User: The target is a bacterial BFN domain-containing protein, and the binder is a 65-residue minibinder. Here are the two sequences.
Target: MVRMIVQGLTIDPSSNSPILILKDPEGERNLPIWIGLLEATAIASELEKVEFSRPMTHDLLRNIINGLGYSVGKITINDLKDNTFYAKIELMGPEGEVSIDSRPSDAIALALRAEAPIFVAKAVLDQSGISGQDEDQRSDEKWKDILEEMTPEDFGKYKM
Starting binder: MSAEEILEELKELVRESEDEETILKIAVPFLIYLQKRRSSGDSEESRRLAREFFRFVMDYLEERQ
Where on the target does the binder sit?

Reply: On a largely nonpolar surface with acidic spots. One target helix supplies Leu37, Leu38, Thr41, Ala44 and Glu48, a later one supplies Asp140, Trp143 and Leu147, and strand residues Leu9 to Ile11 lie nearby. Loops add Val50, Phe52 and Phe155. The binder is three helices, all of which reach the target. Everything here, poses and outcomes alike, is computed; no measurement stands behind any of it.

User: Start with L31H, Q35R and A50V. Leu31 and Gln35 are on the binder's helix 2, Ala50 on helix 3. Leu31 has no steady contact, Gln35 packs on the target's Gly8 and Leu9 and hydrogen-bonds to Leu9's backbone, and Ala50 packs on Glu48. Do these swaps confer improved recognition of the target?

Reply: No, recognition is predicted to worsen, and the baseline stays. The model finds no reliable placement for this variant, so no new contacts can be read. Losing Gln35's hydrogen bond may contribute, but three swaps came together and none can be singled out.

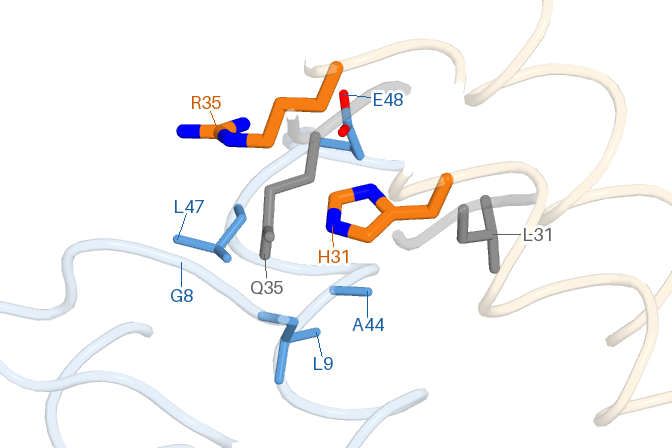
Q35R and L31H near target residues Gly8, Leu9, Ala44, Leu47 and Glu48, with old side chains gray, new ones orange and target residues blue. The close-ups each come from a single predicted structure, whose polar contacts are dashed; a bond that most other predictions lack is treated as absent in the text.

User: Now V28I with L31H, both on helix 2. Val28 packs on the target's Leu37, and Leu31 still touches nothing steadily. What happens to binding?

Reply: It likely goes up, so both swaps join the baseline. Ile28 keeps Leu37 and adds Ala40 and Thr41. His31 packs on Leu9, Ala44 and Glu48 and hydrogen-bonds to Glu48. The likely reason is more nonpolar surface at 28 and a polar partner for an acid at 31, though the two aren't separated.

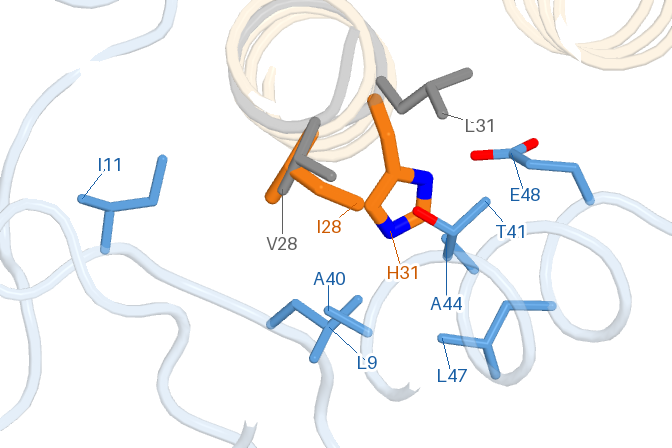
V28I and L31H, with the old binder laid onto the new pose, near target residues Leu9, Ala40, Thr41, Ala44 and Glu48.

User: Next, I6F on helix 1, S40D at the end of helix 2 and F54R on helix 3. Ile6 and Ser40 have no steady contact in this baseline, while Phe54 packs on the target's Thr41, Ala44, Ser45 and Val50. Is this variant an improvement over the running best?

Reply: No, it's predicted to be a large step backward, and the baseline stays. No dependable pose emerges. A charged arginine probably suits Phe54's mostly nonpolar surroundings poorly, but the other two swaps could share the blame.

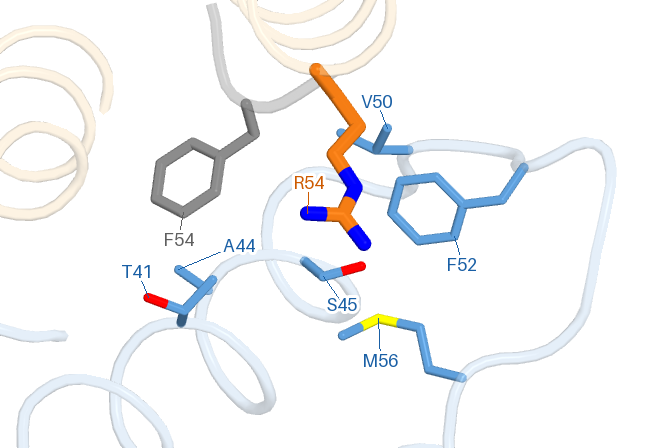
F54R near target residues Thr41, Ala44, Ser45, Val50 and Phe52.

User: What about T22L and F30W on helix 2? Neither Thr22 nor Phe30 holds a steady target contact in this baseline. Does the pair compromise recognition?

Reply: Yes, recognition is predicted to be badly compromised, so neither swap is kept. The variant has no trustworthy pose, and the old contacts don't explain the drop.

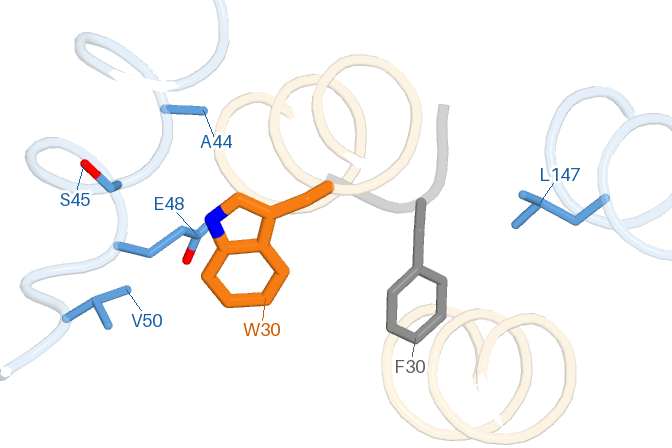
F30W, with the variant laid onto the earlier design's pose, near target residues Ala44, Ser45, Glu48, Val50 and Leu147.

User: Try L24H on helix 2 with R51Q and M58N on helix 3. Leu24 packs on the target's Leu37, Leu38 and Thr41. Arg51 packs on Glu48 and hydrogen-bonds to its backbone, and Met58 packs on Thr41 and Phe52. Do they confer improved recognition?

Reply: Yes, recognition is predicted to improve, and all three carry forward. His24 keeps its neighbors and gains a hydrogen bond to Thr41. Gln51 hydrogen-bonds to the backbones of Glu48 and Lys49 and packs on Val50, while Asn58 keeps only Phe52. The added polar contacts plausibly outweigh the lost methionine packing, but the swaps weren't tested singly.

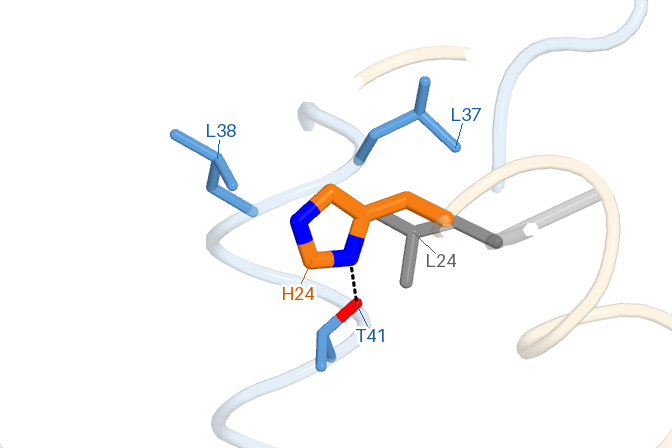
L24H near target residues Leu37, Leu38 and Thr41.

User: Consider R38Y on helix 2 and R47K on helix 3. Arg38 forms a salt bridge with the target's Glu48. Arg47 does too, and also packs on it and hydrogen-bonds to the backbones of Leu47 and Glu48. What happens to binding?

Reply: It likely goes down, by a wide margin, and the baseline stays. There is no confident placement to inspect. Tyrosine carries no positive charge to pair with Glu48, which may matter; lysine does keep the charge, so its part is unclear.

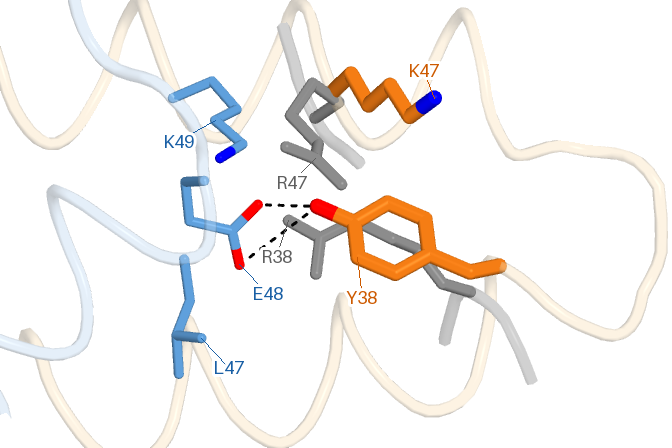
R47K and R38Y near target residues Leu47, Glu48 and Lys49.

User: Then K36R and S40T, both on helix 2. Lys36 packs on the target's Asp140 and Trp143 and forms a salt bridge with Asp140; Ser40 has no steady contact. Is this variant an improvement over the running best?

Reply: Yes, a predicted improvement, and both swaps carry forward. Arg36 keeps the salt bridge and Trp143 and adds Leu147, while Thr40 now packs on Asp140. Arginine probably helps by keeping the positive charge while reaching one more nonpolar neighbor.

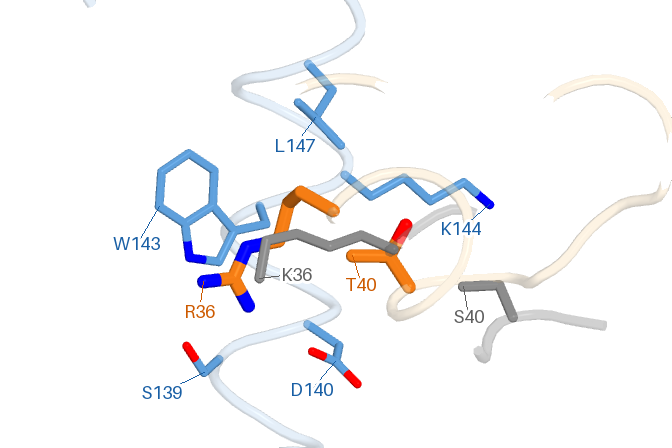
K36R and S40T near target residues Asp140, Trp143 and Leu147.

User: Now I32R, R38Y and T40R along helix 2. Ile32 packs on the target's Leu9, Thr10 and Ile11, Arg38 has its salt bridge with Glu48, and Thr40 packs on Asp140. Does this compromise recognition?

Reply: Yes, recognition is predicted to be severely compromised, and the baseline stays. The model settles on no clear pose. Putting a charge where Ile32 meets nonpolar residues and removing one opposite Glu48 both look unfavorable, but their shares can't be divided.

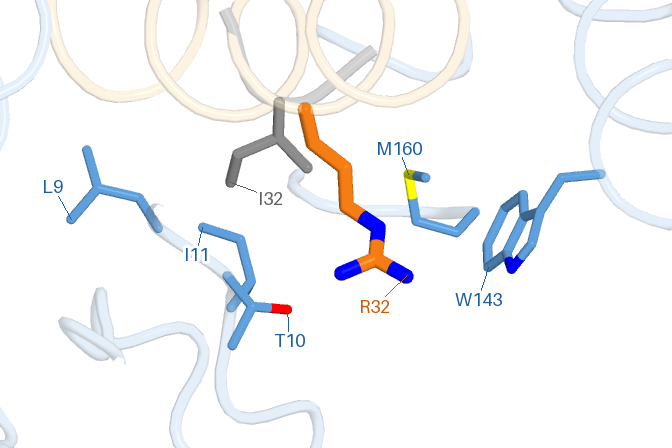
I32R, with the variant laid onto the earlier design's pose, near target residues Leu9, Thr10, Ile11 and Trp143.

User: Next, F54E and N58F on helix 3. Phe54 packs on the target's Ala44, Ser45 and Val50, and Asn58 on Phe52. Do they confer improved recognition?

Reply: No, recognition is predicted to worsen greatly, so both are dropped. Glu54 keeps only Val50. Phe58 gains Arg54 and Met56 of the target, yet that doesn't rescue the variant. The likely cost is trading a large nonpolar side chain for a charged one at 54.

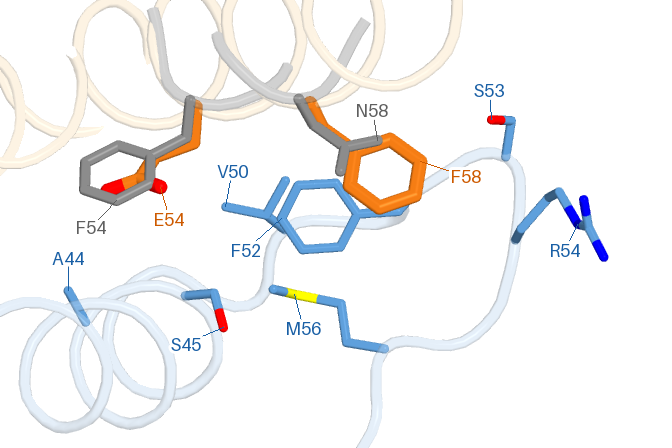
F54E and N58F near target residues Ala44, Ser45, Val50, Phe52 and Met56.

User: What about L10Y on helix 1 and H24W on helix 2? Leu10 packs on the target's Pro152 and Phe155. His24 packs on Leu37, Leu38 and Thr41 and hydrogen-bonds to Thr41. What happens to binding?

Reply: It likely drops sharply, and the baseline stays. Tyr10 has no steady contact, and Trp24 keeps its packing but not its hydrogen bond. The binder's Ile6 and Phe30 also lose Phe155. Tyrosine's extra bulk and polarity may fit poorly at 10, though the tryptophan could contribute.

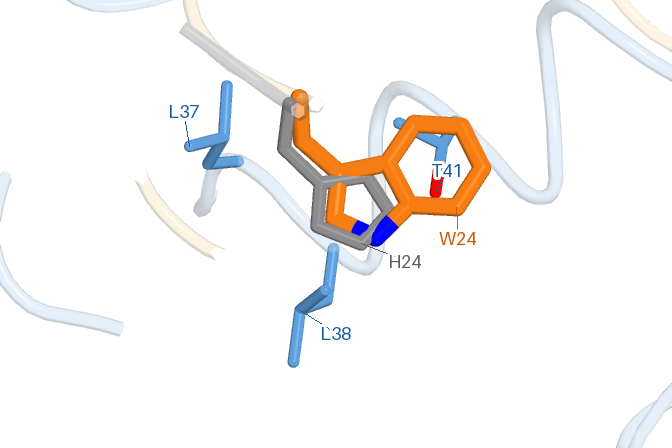
H24W near target residues Leu37, Leu38 and Thr41.

User: Take R38L on helix 2 with N58Q on helix 3. Arg38 pairs with the target's Glu48, and Asn58 packs on Phe52. Is this variant an improvement over the running best?

Reply: No, it's predicted to be a large step backward, and neither swap stays. Leu38 touches nothing steadily, while Gln58 keeps Phe52 and adds Met56. Arg47 also loses its backbone hydrogen bonds. The missing charge opposite Glu48 is the likelier problem.

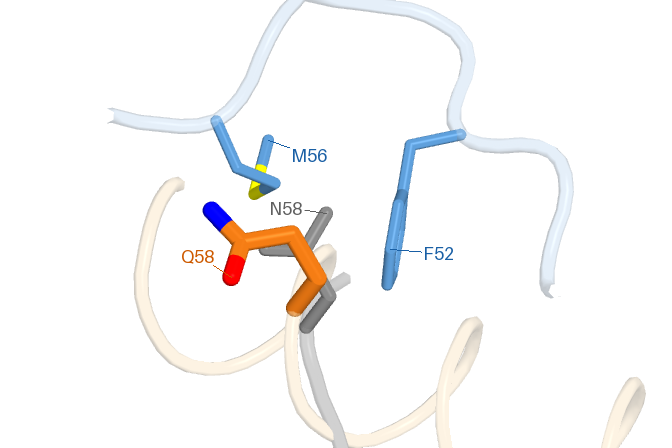
N58Q near target residues Phe52 and Met56.

User: Now K25M and Q35R on helix 2. Lys25 only grazes the target's Leu37, Phe155 and Tyr158, and Gln35 hydrogen-bonds to Leu9's backbone. Does this compromise recognition?

Reply: No, recognition is predicted to improve, and both swaps carry forward. Met25 packs on Leu37, Tyr158, Lys159 and Met160, while Arg35 makes only slight contact. An uncharged, flexible side chain probably suits the nonpolar part of that patch better. Q35R also appeared in the first, losing variant, so its effect may depend on its company.

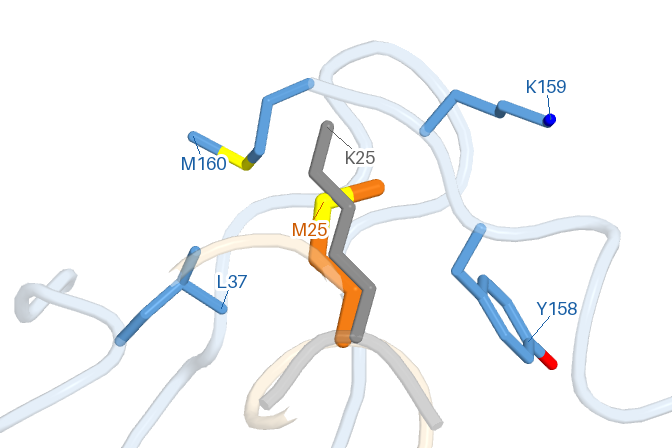
K25M near target residues Leu37, Tyr158, Lys159 and Met160.

User: Try R38Y on helix 2 with A50V on helix 3. Both old residues meet the target's Glu48, Arg38 by a salt bridge and Ala50 by packing. Do they confer improved recognition?

Reply: No, recognition is predicted to worsen greatly, and the baseline stays. No pose is reliable enough to show new contacts. Losing the charge pair is a plausible cause, but A50V may add to it.

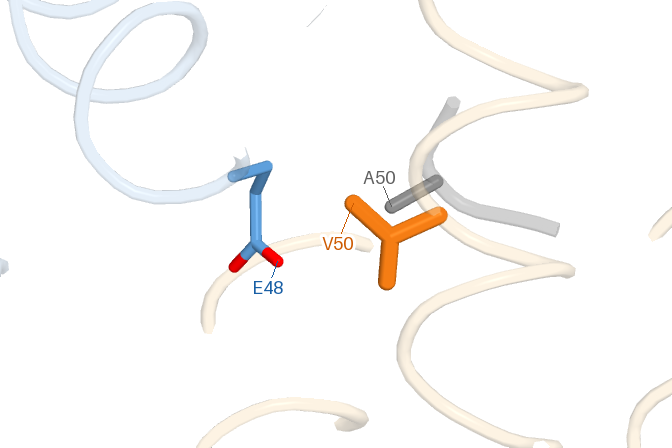
A50V near target residue Glu48.

User: Then G41Y in the loop after helix 2, with S43K and A50V on helix 3. Gly41 and Ser43 have no steady contact; Ala50 packs on the target's Glu48. What happens to binding?

Reply: It likely goes down, again by a lot, so none is kept. Tyr41 and Lys43 still touch nothing steadily, and Val50 still packs on Glu48. Elsewhere, Met1 loses a backbone hydrogen bond with Glu148, and Ile6 loses Phe155. The local contacts don't explain so large a drop.

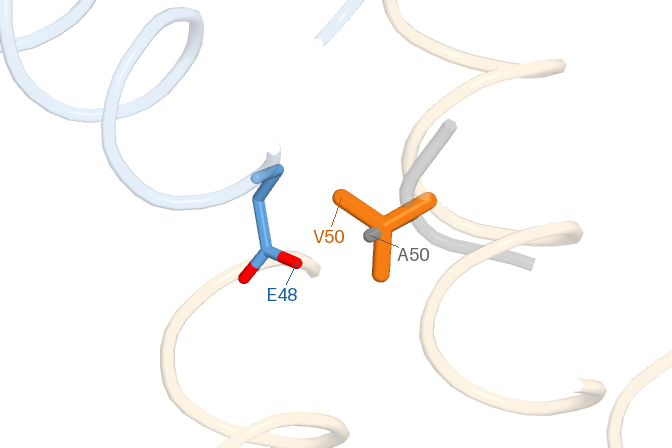
A50V near target residue Glu48, from the variant that also carries G41Y and S43K.

User: Next, L10F on helix 1 and A50K on helix 3. Leu10 packs on the target's Pro152 and Phe155, and Ala50 on Glu48. Is this variant an improvement over the running best?

Reply: No, it's predicted to be far behind, and the baseline stays. Again there is no confident pose. Both new side chains are larger, which may crowd the fit, though neither is tested alone.

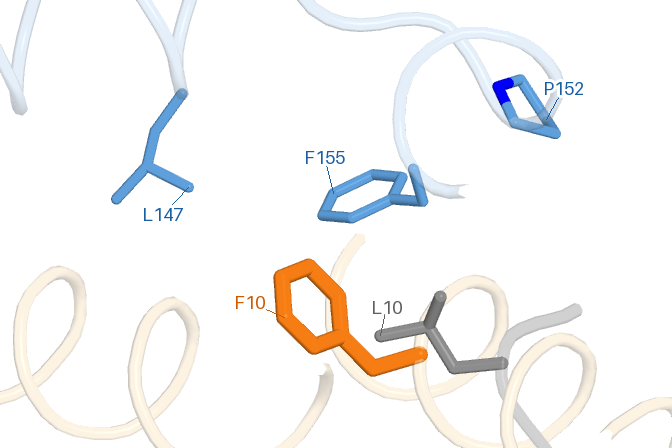
L10F near target residues Leu147, Pro152 and Phe155.

User: Consider E21K and I32V on helix 2. Glu21 packs on the target's Leu37 and Met160, and Ile32 on Leu9, Thr10 and Ile11. Does this compromise recognition?

Reply: No, recognition is predicted to be about unaffected; with no gain, the baseline stays. The pose shifts: Lys21 keeps Leu37, and Val32 packs on Trp143 instead of the strand. Valine is still nonpolar, which may be why the change is tolerated.

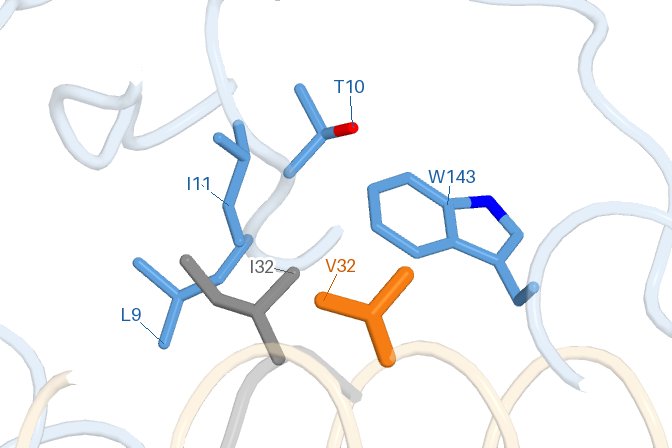
I32V near target residues Leu9, Thr10, Ile11 and Trp143.

User: Now I6L on helix 1, P29Q on helix 2 and D42P in the loop that follows it. Ile6 packs on the target's Phe155, Pro29 on Phe155 and Tyr158, and Asp42 touches nothing steadily. Do they confer improved recognition?

Reply: Yes, recognition is predicted to improve, and all three carry forward. Leu6 packs on Thr151, Pro152 and Phe155. Gln29 keeps Phe155 and hydrogen-bonds to Gly156's backbone, while Pro42 still has no contact. Wider nonpolar packing and a new polar contact are the likely reasons, with the credit unsettled.

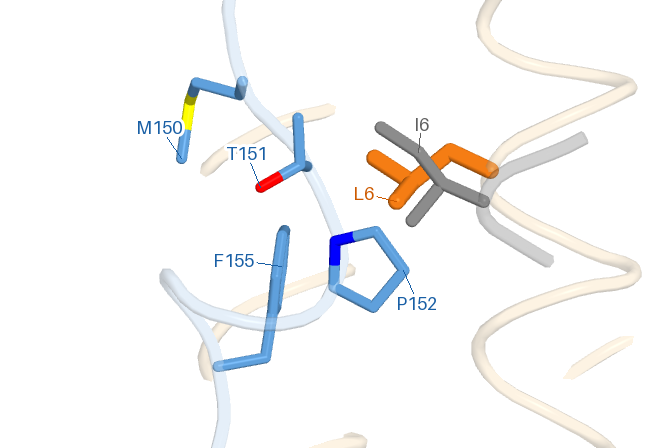
I6L near target residues Met150, Thr151, Pro152 and Phe155.

User: What about I26L on helix 2 with E63A and R64N on helix 3? Ile26 packs on the target's Gly156; Glu63 and Arg64 have no steady contact. What happens to binding?

Reply: It likely stays put, so the baseline is unchanged. Leu26 packs on Phe155 instead of Gly156, while Phe30 loses Phe155. One nonpolar side chain replaces another, and the tail swaps touch nothing, which fits a neutral result.

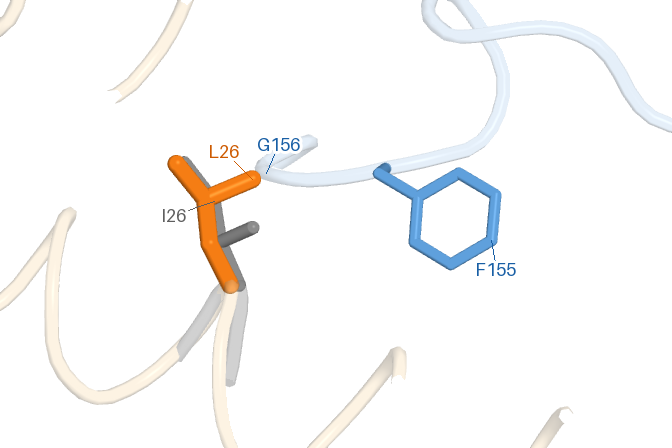
I26L near target residues Phe155 and Gly156.

User: Which design comes out best, and what does this target want from a binder?

Reply: The best is the baseline that took in I6L, P29Q and D42P, predicted to be far better than the start.
Final binder: MSAEELLEELKELVRESEDEETIHMIAIQFHIYLRRRRSTGPSEESRRLAQEFFRFVNDYLEERQ

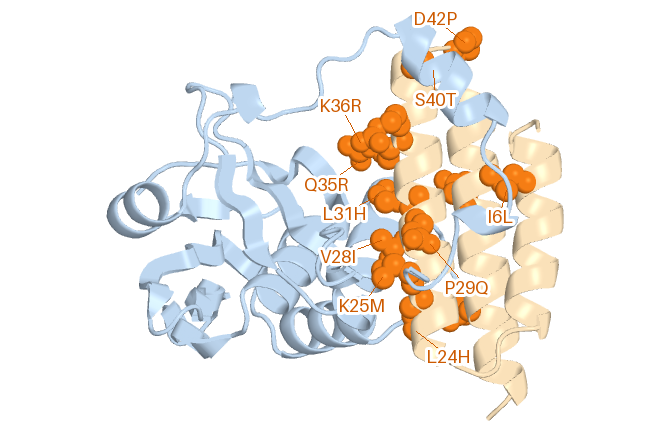
The whole final complex, with the target pale blue, the binder pale orange and side chains that differ from the start shown as orange spheres.

The predictions favor nonpolar side chains at binder positions 6 and 10, facing the target's Pro152 and Phe155, with leucine in both places in the best design. They also favor isoleucine at 28 against Leu37 and Ala40, methionine at 25, and a nonpolar residue at 32. Phe54 should stay large and nonpolar: both charged replacements came with large predicted losses, though always alongside other swaps.

Around the target's Glu48, keep Arg38. Every variant that replaced it fell far behind, again never alone. His31 and Arg47 also serve this acid, and Arg36 suits the patch of Asp140, Trp143 and Leu147. Polar side chains earn a place where they find a partner, as His24 does with Thr41, and as Gln29 and Gln51 do with the target's backbone.

Avoid charge at 32 and 54, and be wary of aromatics at 10 and of anything bigger than alanine at 50. Those cautions rest on combined swaps, so they are leanings, not proof.